# Editing a minibinder against an ABM domain-containing protein

The target is an ABM domain-containing protein: MAIAAMWEARTEPGDGSALAAWVHEAALPTVVDAPGLERIEVFAAPDGPDGDRVVVIALWTGPPVALPEPPTALVARPPHTWNFERLSVGP

The starting binder is: QDIQGFFSELAAAKTPEERRQVKEKYREVFIQDYARQDGEEGEPTPETRREANDFFNLMAKKLEEMLQ

Predicted structure:
């Protein structure tokens, strides 16, 4: 079973680099050695005057490990998360 | 408002048209769920709808790449 774990957070304008740095320096180290993590990618997407977006996409062979909560000062709202299972059919 | 089937249906689609139909099937449900995670009730604001739609397109593209 594979799970694609999606994490997305929006920042106030100008804070995107700080949030991305927090992800790389504080959040990723909590999960990169976790059992079942096959792949993890971080994207920073500048989104004009309304703020920036940082996205983390991870592939897991088992239950995902959640990223820690970001500092509230770095995000415009709580992060959005989804887990999408890739279901197999049959035995 | 169940979006859990999106990845499985996208993986099962065999043609570009089938993939497009799967994306269109799940787009609105995703936008609603994005807004719900913000605590919005009822119809998402135009700004939230734009933000959710942009993320949906990015996410769908990455999921398709993972299926290649």
């Amino acid at each position: 079973m594979a799970i694609a774990a999606m994490w997305e957070a929006r920042t106030e304008p100008g804070d995107g680099s700080a949030l991305a740095a927090w992800v790389h320096e504080a959040a990723l180290p909590t999960v990169v050695d976790a059992p079942g993590l096959e792949r993890i990618e971080v994207f920073a997407a500048p989104d004009g005057p309304d703020g920036d977006r940082v996205v983390v996409i991870a592939l897991w062979t088992g239950p995902p490990v959640a990223l820690p909560e970001p500092p509230t000062a770095l995000v415009a709202r709580p992060p959005h998360t989804w887990n999408f299972e890739r279901l197999s059919v049959g035995p | 408002q169940d979006i859990q089937g999106f990845f499985s249906e996208l993986a099962a689609a065999k043609t570009p048209e089938e993939r497009r139909q799967v994306k269109e099937k799940y787009r609105e449900v995703f936008i609603q769920d994005y807004a719900r995670q913000d605590g919005e009730e009822g119809e998402p604001t135009p700004e939230t709808r734009r933000e959710a739609n942009d993320f949906f397109n990015l996410m769908a593209k990455k999921l398709e790449e993972m299926l290649q």

Every structure and binding effect described here is a computer prediction, not something measured at the bench.

## Helices 1 and 2 along the target's C-terminal stretch

Round 1 makes Asp38→Trp in the binder's second helix. The aspartate forms a salt bridge with the target's Arg77, and both rests against and hydrogen-bonds to its His80. With this edit, predicted binding drops sharply, and the binder has no reliable placement on the target. A bulky, neutral ring probably cannot stand in for a small acid beside those two polar partners.

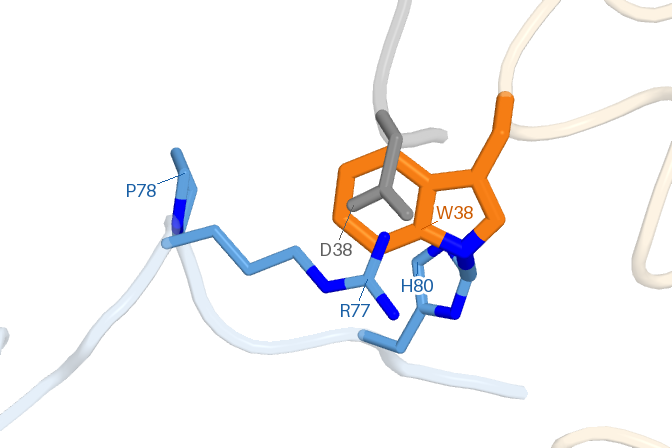
Asp38→Trp, with the old side chain in gray, the new one in orange, and target residues Arg77, Pro78 and His80 in blue. Dashes in these pictures mark polar contacts in a single prediction; the description keeps to bonds found in a majority of the models.

Round 2 tries Phe7→Ile in helix 1, where the phenylalanine lies against the target's Ala4, Phe84 and Arg86. When you put this edit in, predicted affinity holds, and the starting design stays. Isoleucine reaches the same three residues, which suggests that the position does not need an aromatic ring.

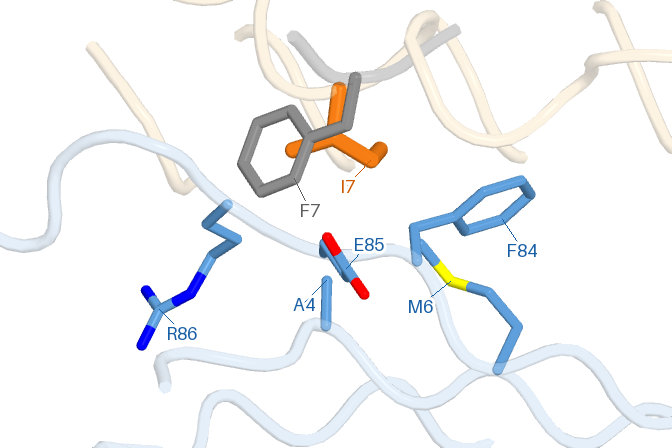
Phe7→Ile beside target residues Ala4, Met6, Phe84, Glu85 and Arg86.

Round 3 combines Asp38→Pro with Leu63→Thr. The aspartate holds the target's Arg77 and His80, while the leucine, in helix 3, touches its Met6. If both edits are made, binding is predicted to be far poorer. No dependable complex emerges. Proline removes the acid and may distort helix 2, and threonine offers less nonpolar surface than leucine, so either could contribute.

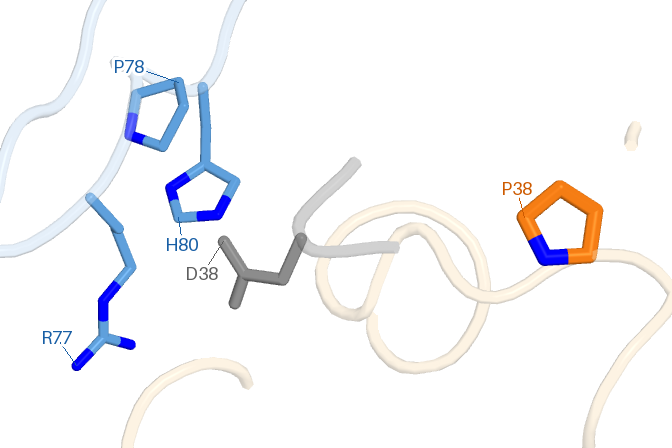
Asp38→Pro, with the variant laid onto the earlier design's pose, near target residues Arg77, Pro78 and His80.

## Helices 1 and 3 on the target's sheet

Round 4 pairs Phe7→Ala with Lys62→Ile. The phenylalanine covers the target's Ala4, Phe84 and Arg86; the lysine lies across its Phe43 and Ile57 and forms a salt bridge with its Glu41. This variant is predicted to bind more avidly than the starting design, and it becomes the best design so far.

Of the old partners, alanine keeps only Phe84, while isoleucine keeps Phe43 and Ile57 without the salt bridge. Helix 1 also rearranges its hydrogen bonds, with binder Gln4 now joined backbone to backbone with target Glu85. A smaller residue may let that helix settle, and isoleucine may suit its greasy neighbours better than lysine, but the round cannot separate the two effects.

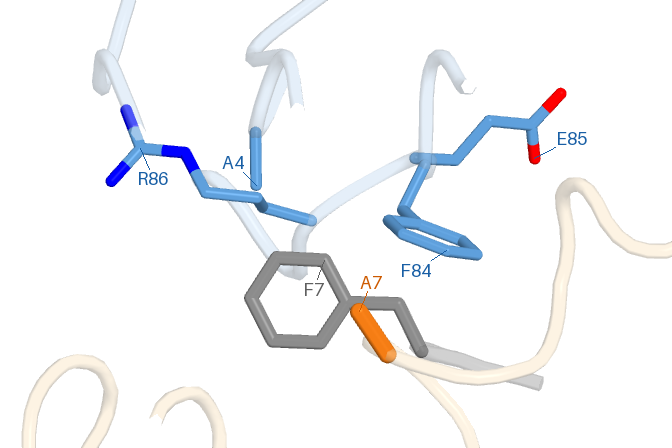
Phe7→Ala beside target residues Ala4, Phe84, Glu85 and Arg86.

Round 5 makes Phe55→Leu in helix 3, where the ring sits among the target's Met6, Glu8, Arg53, Val55 and Trp82. Modelled binding rises, and the edit is carried forward. Leucine keeps all those partners except Val55. Nearby, binder Phe30 reaches target Met6, and the backbone of binder Glu51 hydrogen-bonds to target Arg53. The smaller side chain may let its neighbours fit more closely, although a few other contacts are lost.

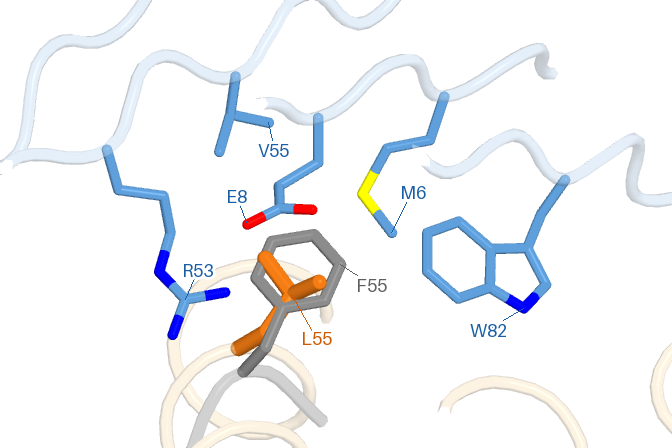
Phe55→Leu among target residues Met6, Glu8, Arg53, Val55 and Trp82.

Round 6 brings Ala7→Arg and Ser8→Glu. The alanine touches the target's Phe84; the serine shares a backbone hydrogen bond with its Glu85 and leans on its Arg86 and Leu87. When you put these edits in, computed affinity falls steeply. The new arginine reaches target Ala4 and Arg86 but sets two positive charges side by side, and the glutamate retains only Leu87. Repulsion and the lost backbone bond are both plausible causes.

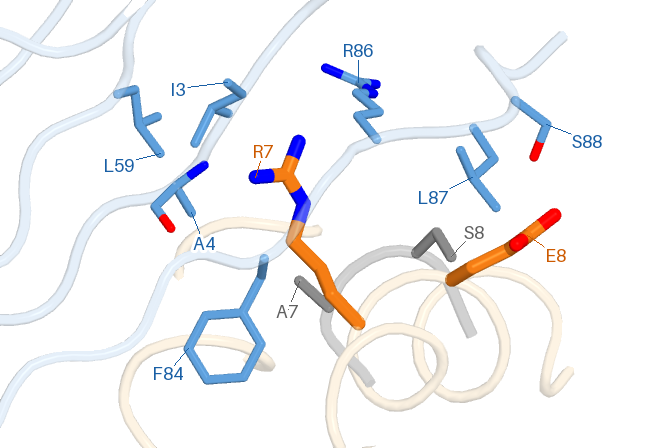
Ala7→Arg and Ser8→Glu, with target residues including Ala4, Phe84, Arg86 and Leu87.

Round 7 tries Gly5→His and Leu58→Met. The glycine has no lasting contact with the target, and the leucine only grazes its Val55. With both changes, binding is expected to be better, and both join the best design so far. Methionine settles onto the target's Phe43 and Val55, while histidine just brushes its Glu85. The longer, flexible methionine may fill a nonpolar gap, though neither edit is tested alone.

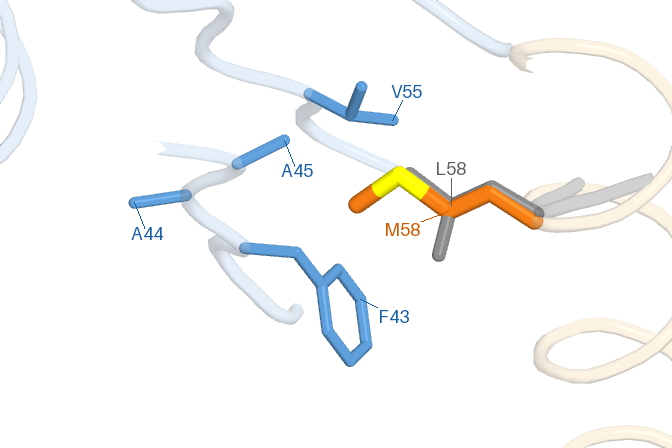
Leu58→Met beside target residues Phe43, Ala44, Ala45 and Val55.

## Around the target's Arg77, His80 and Trp82

Round 8 makes Ile3→Trp and Gln37→Ser. The isoleucine rests on the target's Phe84, and the glutamine lies along its His80 while hydrogen-bonding to the backbone of its Thr81. The variant is predicted to bind much less avidly than the best design so far, and it cannot be placed with confidence. Tryptophan may be too large for its spot, or serine too short to reach the target's backbone.

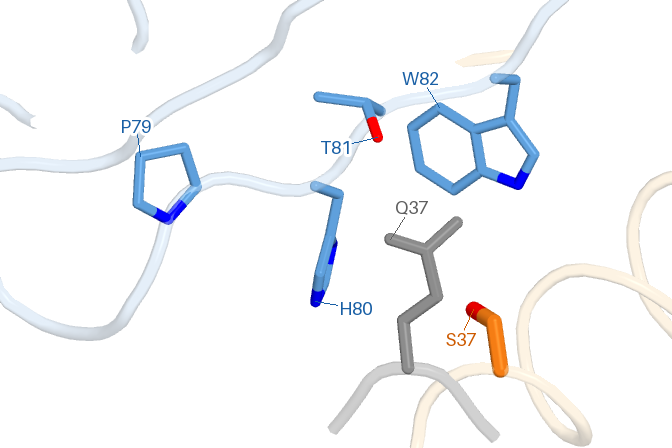
Gln37→Ser near target residues Pro79, His80, Thr81 and Trp82.

Round 9 combines Tyr34→Arg with Glu51→Lys. The tyrosine hydrogen-bonds to the target's Arg53 and Arg77 and nestles against its His80 and Trp82. The glutamate sits close to the like charge of target Asp50 and bonds to Arg53 through its backbone. Predicted binding drops a long way, leaving no trustworthy arrangement to inspect. Lysine might seem a good partner for Asp50, but together these edits add positive charge beside the target's arginines and remove a well-connected ring, which probably costs more.

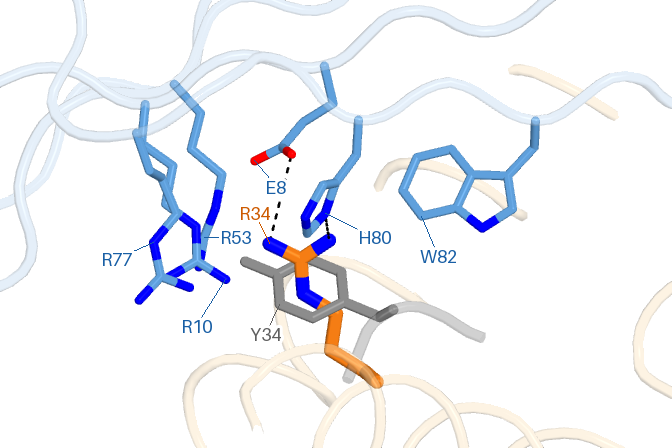
Tyr34→Arg among target residues Glu8, Arg10, Arg53, Arg77, His80 and Trp82.

Round 10 pairs Ala7→Thr with Asp38→Leu. At this stage the alanine touches target Phe84, and the aspartate hydrogen-bonds to target His80. When you make both edits, expected affinity falls heavily. Threonine keeps Phe84 and adds a hydrogen bond to the backbone of target Glu85. Leucine lies against target Arg77 and His80, but its side chain cannot hydrogen-bond. Taken with rounds 1 and 3, this points to the missing aspartate as the likelier cause.

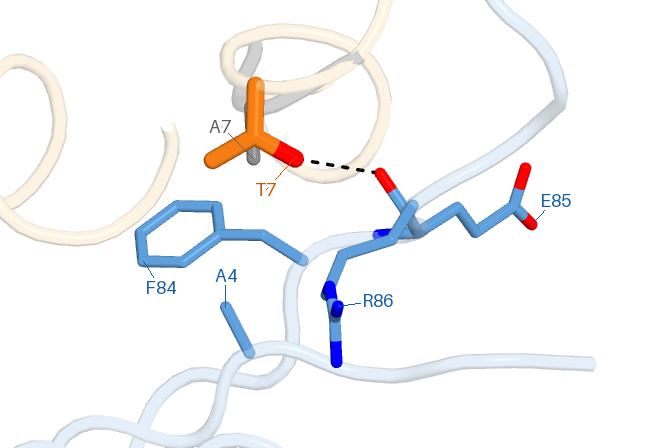
Ala7→Thr beside target residues Ala4, Phe84, Glu85 and Arg86.

## The edges of the interface

Round 11 tries Ala7→Val and Met66→Gln. The alanine contacts target Phe84, while the methionine, near the end of helix 3, spreads over the target's Arg39, Glu41, Ile57 and Leu59. If these edits are made, binding is expected to be poorer. Valine adds a contact with target Arg86, but glutamine makes only a hydrogen bond to Glu41, and binder Leu67 comes away from target Leu59. Lost nonpolar packing is a plausible explanation.

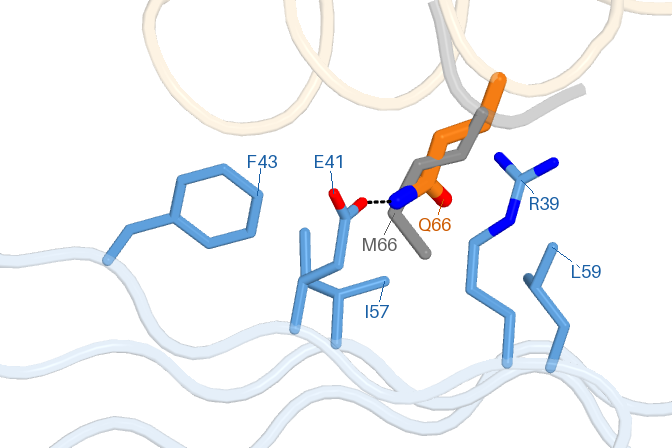
Met66→Gln beside target residues Arg39, Glu41, Phe43, Ile57 and Leu59.

Round 12 makes Ser8→Thr and Phe30→Met. The serine has its backbone bond to target Glu85 and touches target Leu87; the phenylalanine, in helix 2, spans the target's Met6 and Trp82. This variant is predicted to bind less avidly than the best design so far. Threonine touches target Glu85, Arg86 and Leu87 but loses the backbone bond, and methionine reaches only Trp82. Either loss could account for the result.

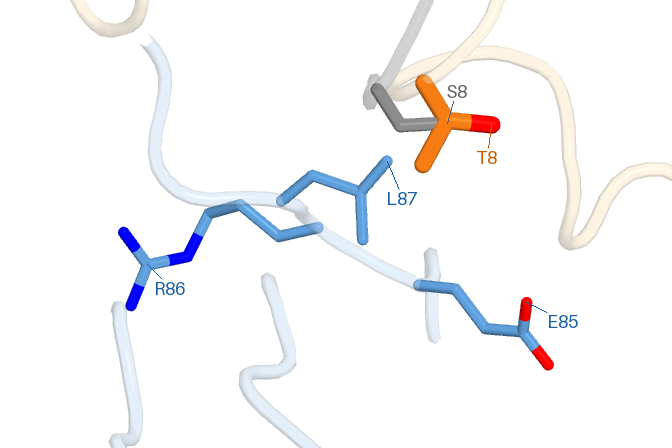
Ser8→Thr beside target residues Glu85, Arg86 and Leu87.

Round 13 brings Gln4→Trp and Ser8→Asp. Both old residues hydrogen-bond backbone to backbone with target Glu85, with the glutamine also resting on that residue and the serine on target Leu87. Given these edits, computed binding drops. Tryptophan keeps its backbone bond and spreads onto the target's Met1, Ile3, Asn83 and Phe84. Aspartate bonds to the backbone of Leu87 instead of Glu85, and brings its negative charge close to that glutamate. The repulsion may outweigh the extra packing, though the tryptophan could carry a cost too.

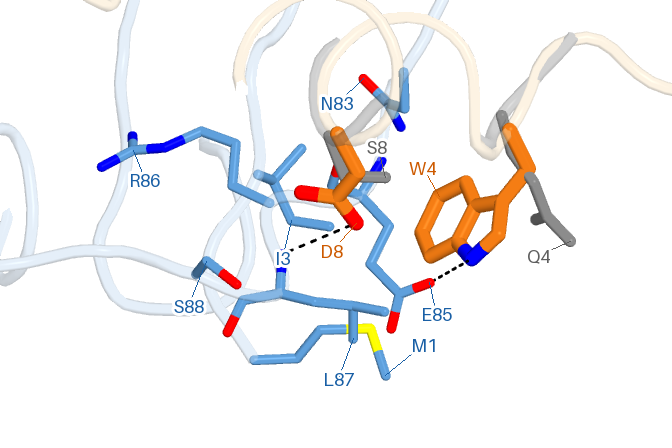
Gln4→Trp and Ser8→Asp, with target residues including Met1, Ile3, Asn83, Glu85 and Leu87.

Round 14 makes Met66→Gln alone, replacing the side chain that covers the target's Arg39, Glu41, Ile57 and Leu59. When you put it in, predicted affinity falls. As in round 11, glutamine only hydrogen-bonds to Glu41, and binder Leu67 loses target Leu59. This edit is therefore enough to cause a decline without the valine, probably because one polar bond does not repay uncovering a hydrophobic patch.

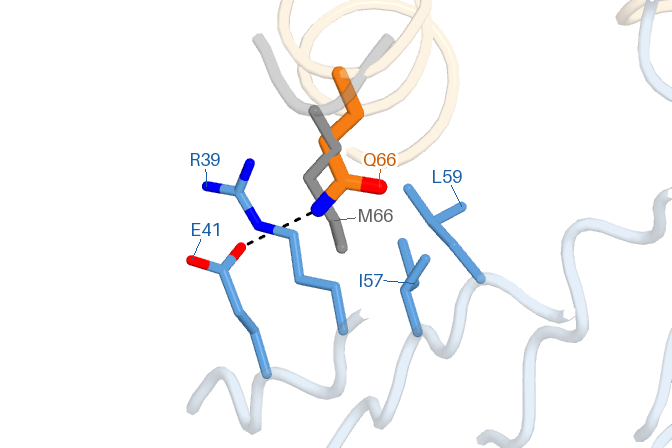
Met66→Gln beside target residues Arg39, Glu41, Ile57 and Leu59.

Round 15 tries Pro46→Ala at the start of helix 3, where the proline makes no consistent contact with the target. Binding is predicted to be comparable, and the edit is not kept. Alanine does not engage the target either, which presumably explains the indifference.

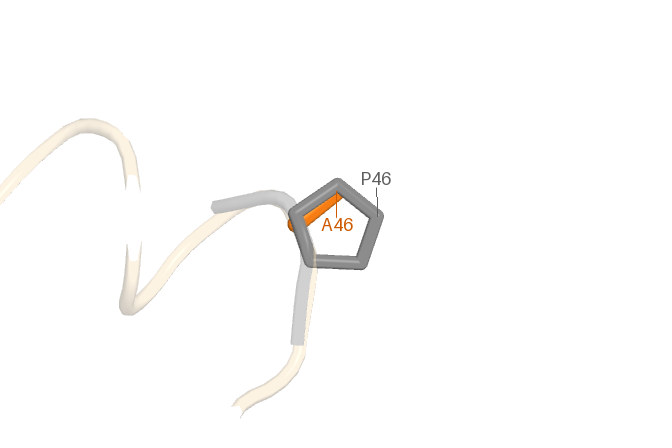
Pro46→Ala, with no target residue close enough to be drawn.

Round 16 pairs Gln4→Ala with His5→Gln. The glutamine rests on target Glu85 and shares a backbone bond with it, while the histidine only skims it. The variant is expected to bind about as well as the best design so far, which stays unchanged. Alanine preserves both contacts, as one might expect when the bond runs through the backbone. The new glutamine hydrogen-bonds to Glu85 with no evident benefit.

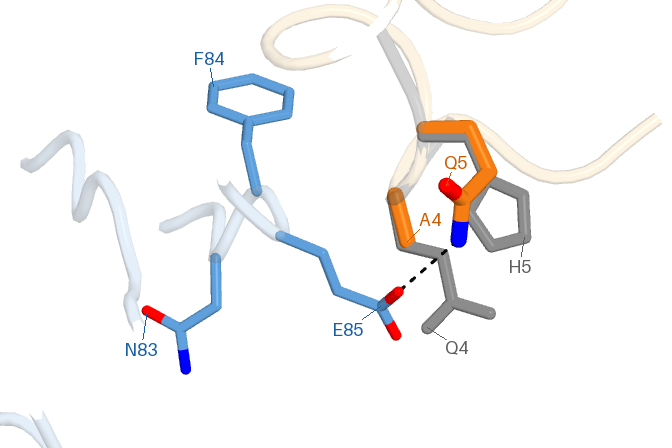
Gln4→Ala and His5→Gln beside target residues Asn83, Phe84 and Glu85.

Round 17 makes Gln37→Thr and Met66→Glu. The glutamine touches target His80 and bonds to the backbone of target Thr81; the methionine covers the target's Arg39, Glu41, Ile57 and Leu59. Modelled binding drops. Threonine keeps His80 but loses the hydrogen bond, and binder Tyr34 and Asp38 lose contacts nearby. Glutamate forms a salt bridge with Arg39 and still touches Leu59, but leaves Ile57 and approaches the like charge of target Glu38. Both sites may share the cost.

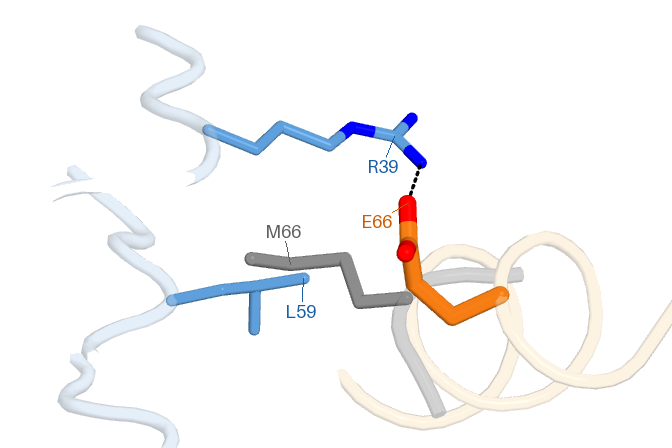
Met66→Glu, with the old binder laid onto the new pose, near target residues Arg39 and Leu59.

## The whole interface

The best design overall comes from round 7 and carries Gly5→His, Phe7→Ala, Phe55→Leu, Leu58→Met and Lys62→Ile. It is predicted to bind far better than the starting design, with a confidently modelled interface.

Its sequence is: QDIQHFASELAAAKTPEERRQVKEKYREVFIQDYARQDGEEGEPTPETRREANDLFNMMAKILEEMLQ

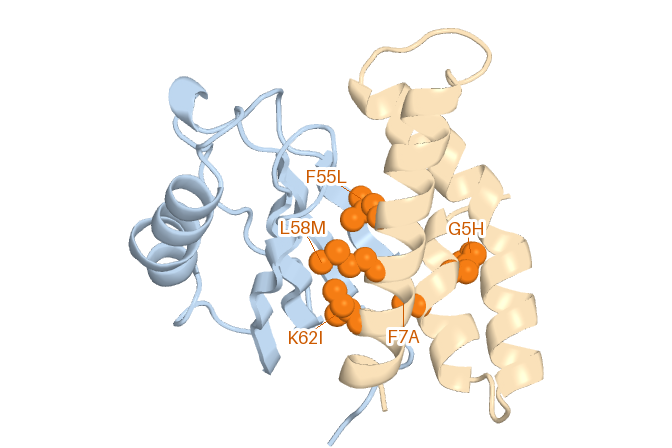
The final complex, with the target in pale blue, the binder in pale orange, and side chains that differ from the start as orange spheres.

The predictions favor medium-sized nonpolar side chains along the binder's helix 3: Leu55 against the target's Met6 and Trp82, Met58 and Ile62 around its Phe43, and Met66 over its Ile57 and Leu59. Single edits support leucine over phenylalanine at 55 and methionine over glutamine at 66, whereas the evidence at 58 and 62 comes from paired edits.

In helix 2, they favor keeping the rings of Phe30 and Tyr34 against target Trp82, the reach of Gln37 to the target's backbone, and especially the small acid Asp38 beside target His80 and Arg77. In helix 1, they favor Ile3 and a small Ala7 on target Phe84, with Ser8 and position 4 holding backbone bonds to target Glu85.

They disfavor positive charge near the target's arginines, acids at binder position 8, and polar replacements for Met66. Extra contacts alone are no promise of better predicted binding, particularly when they come with repulsion or a lost hydrogen bond.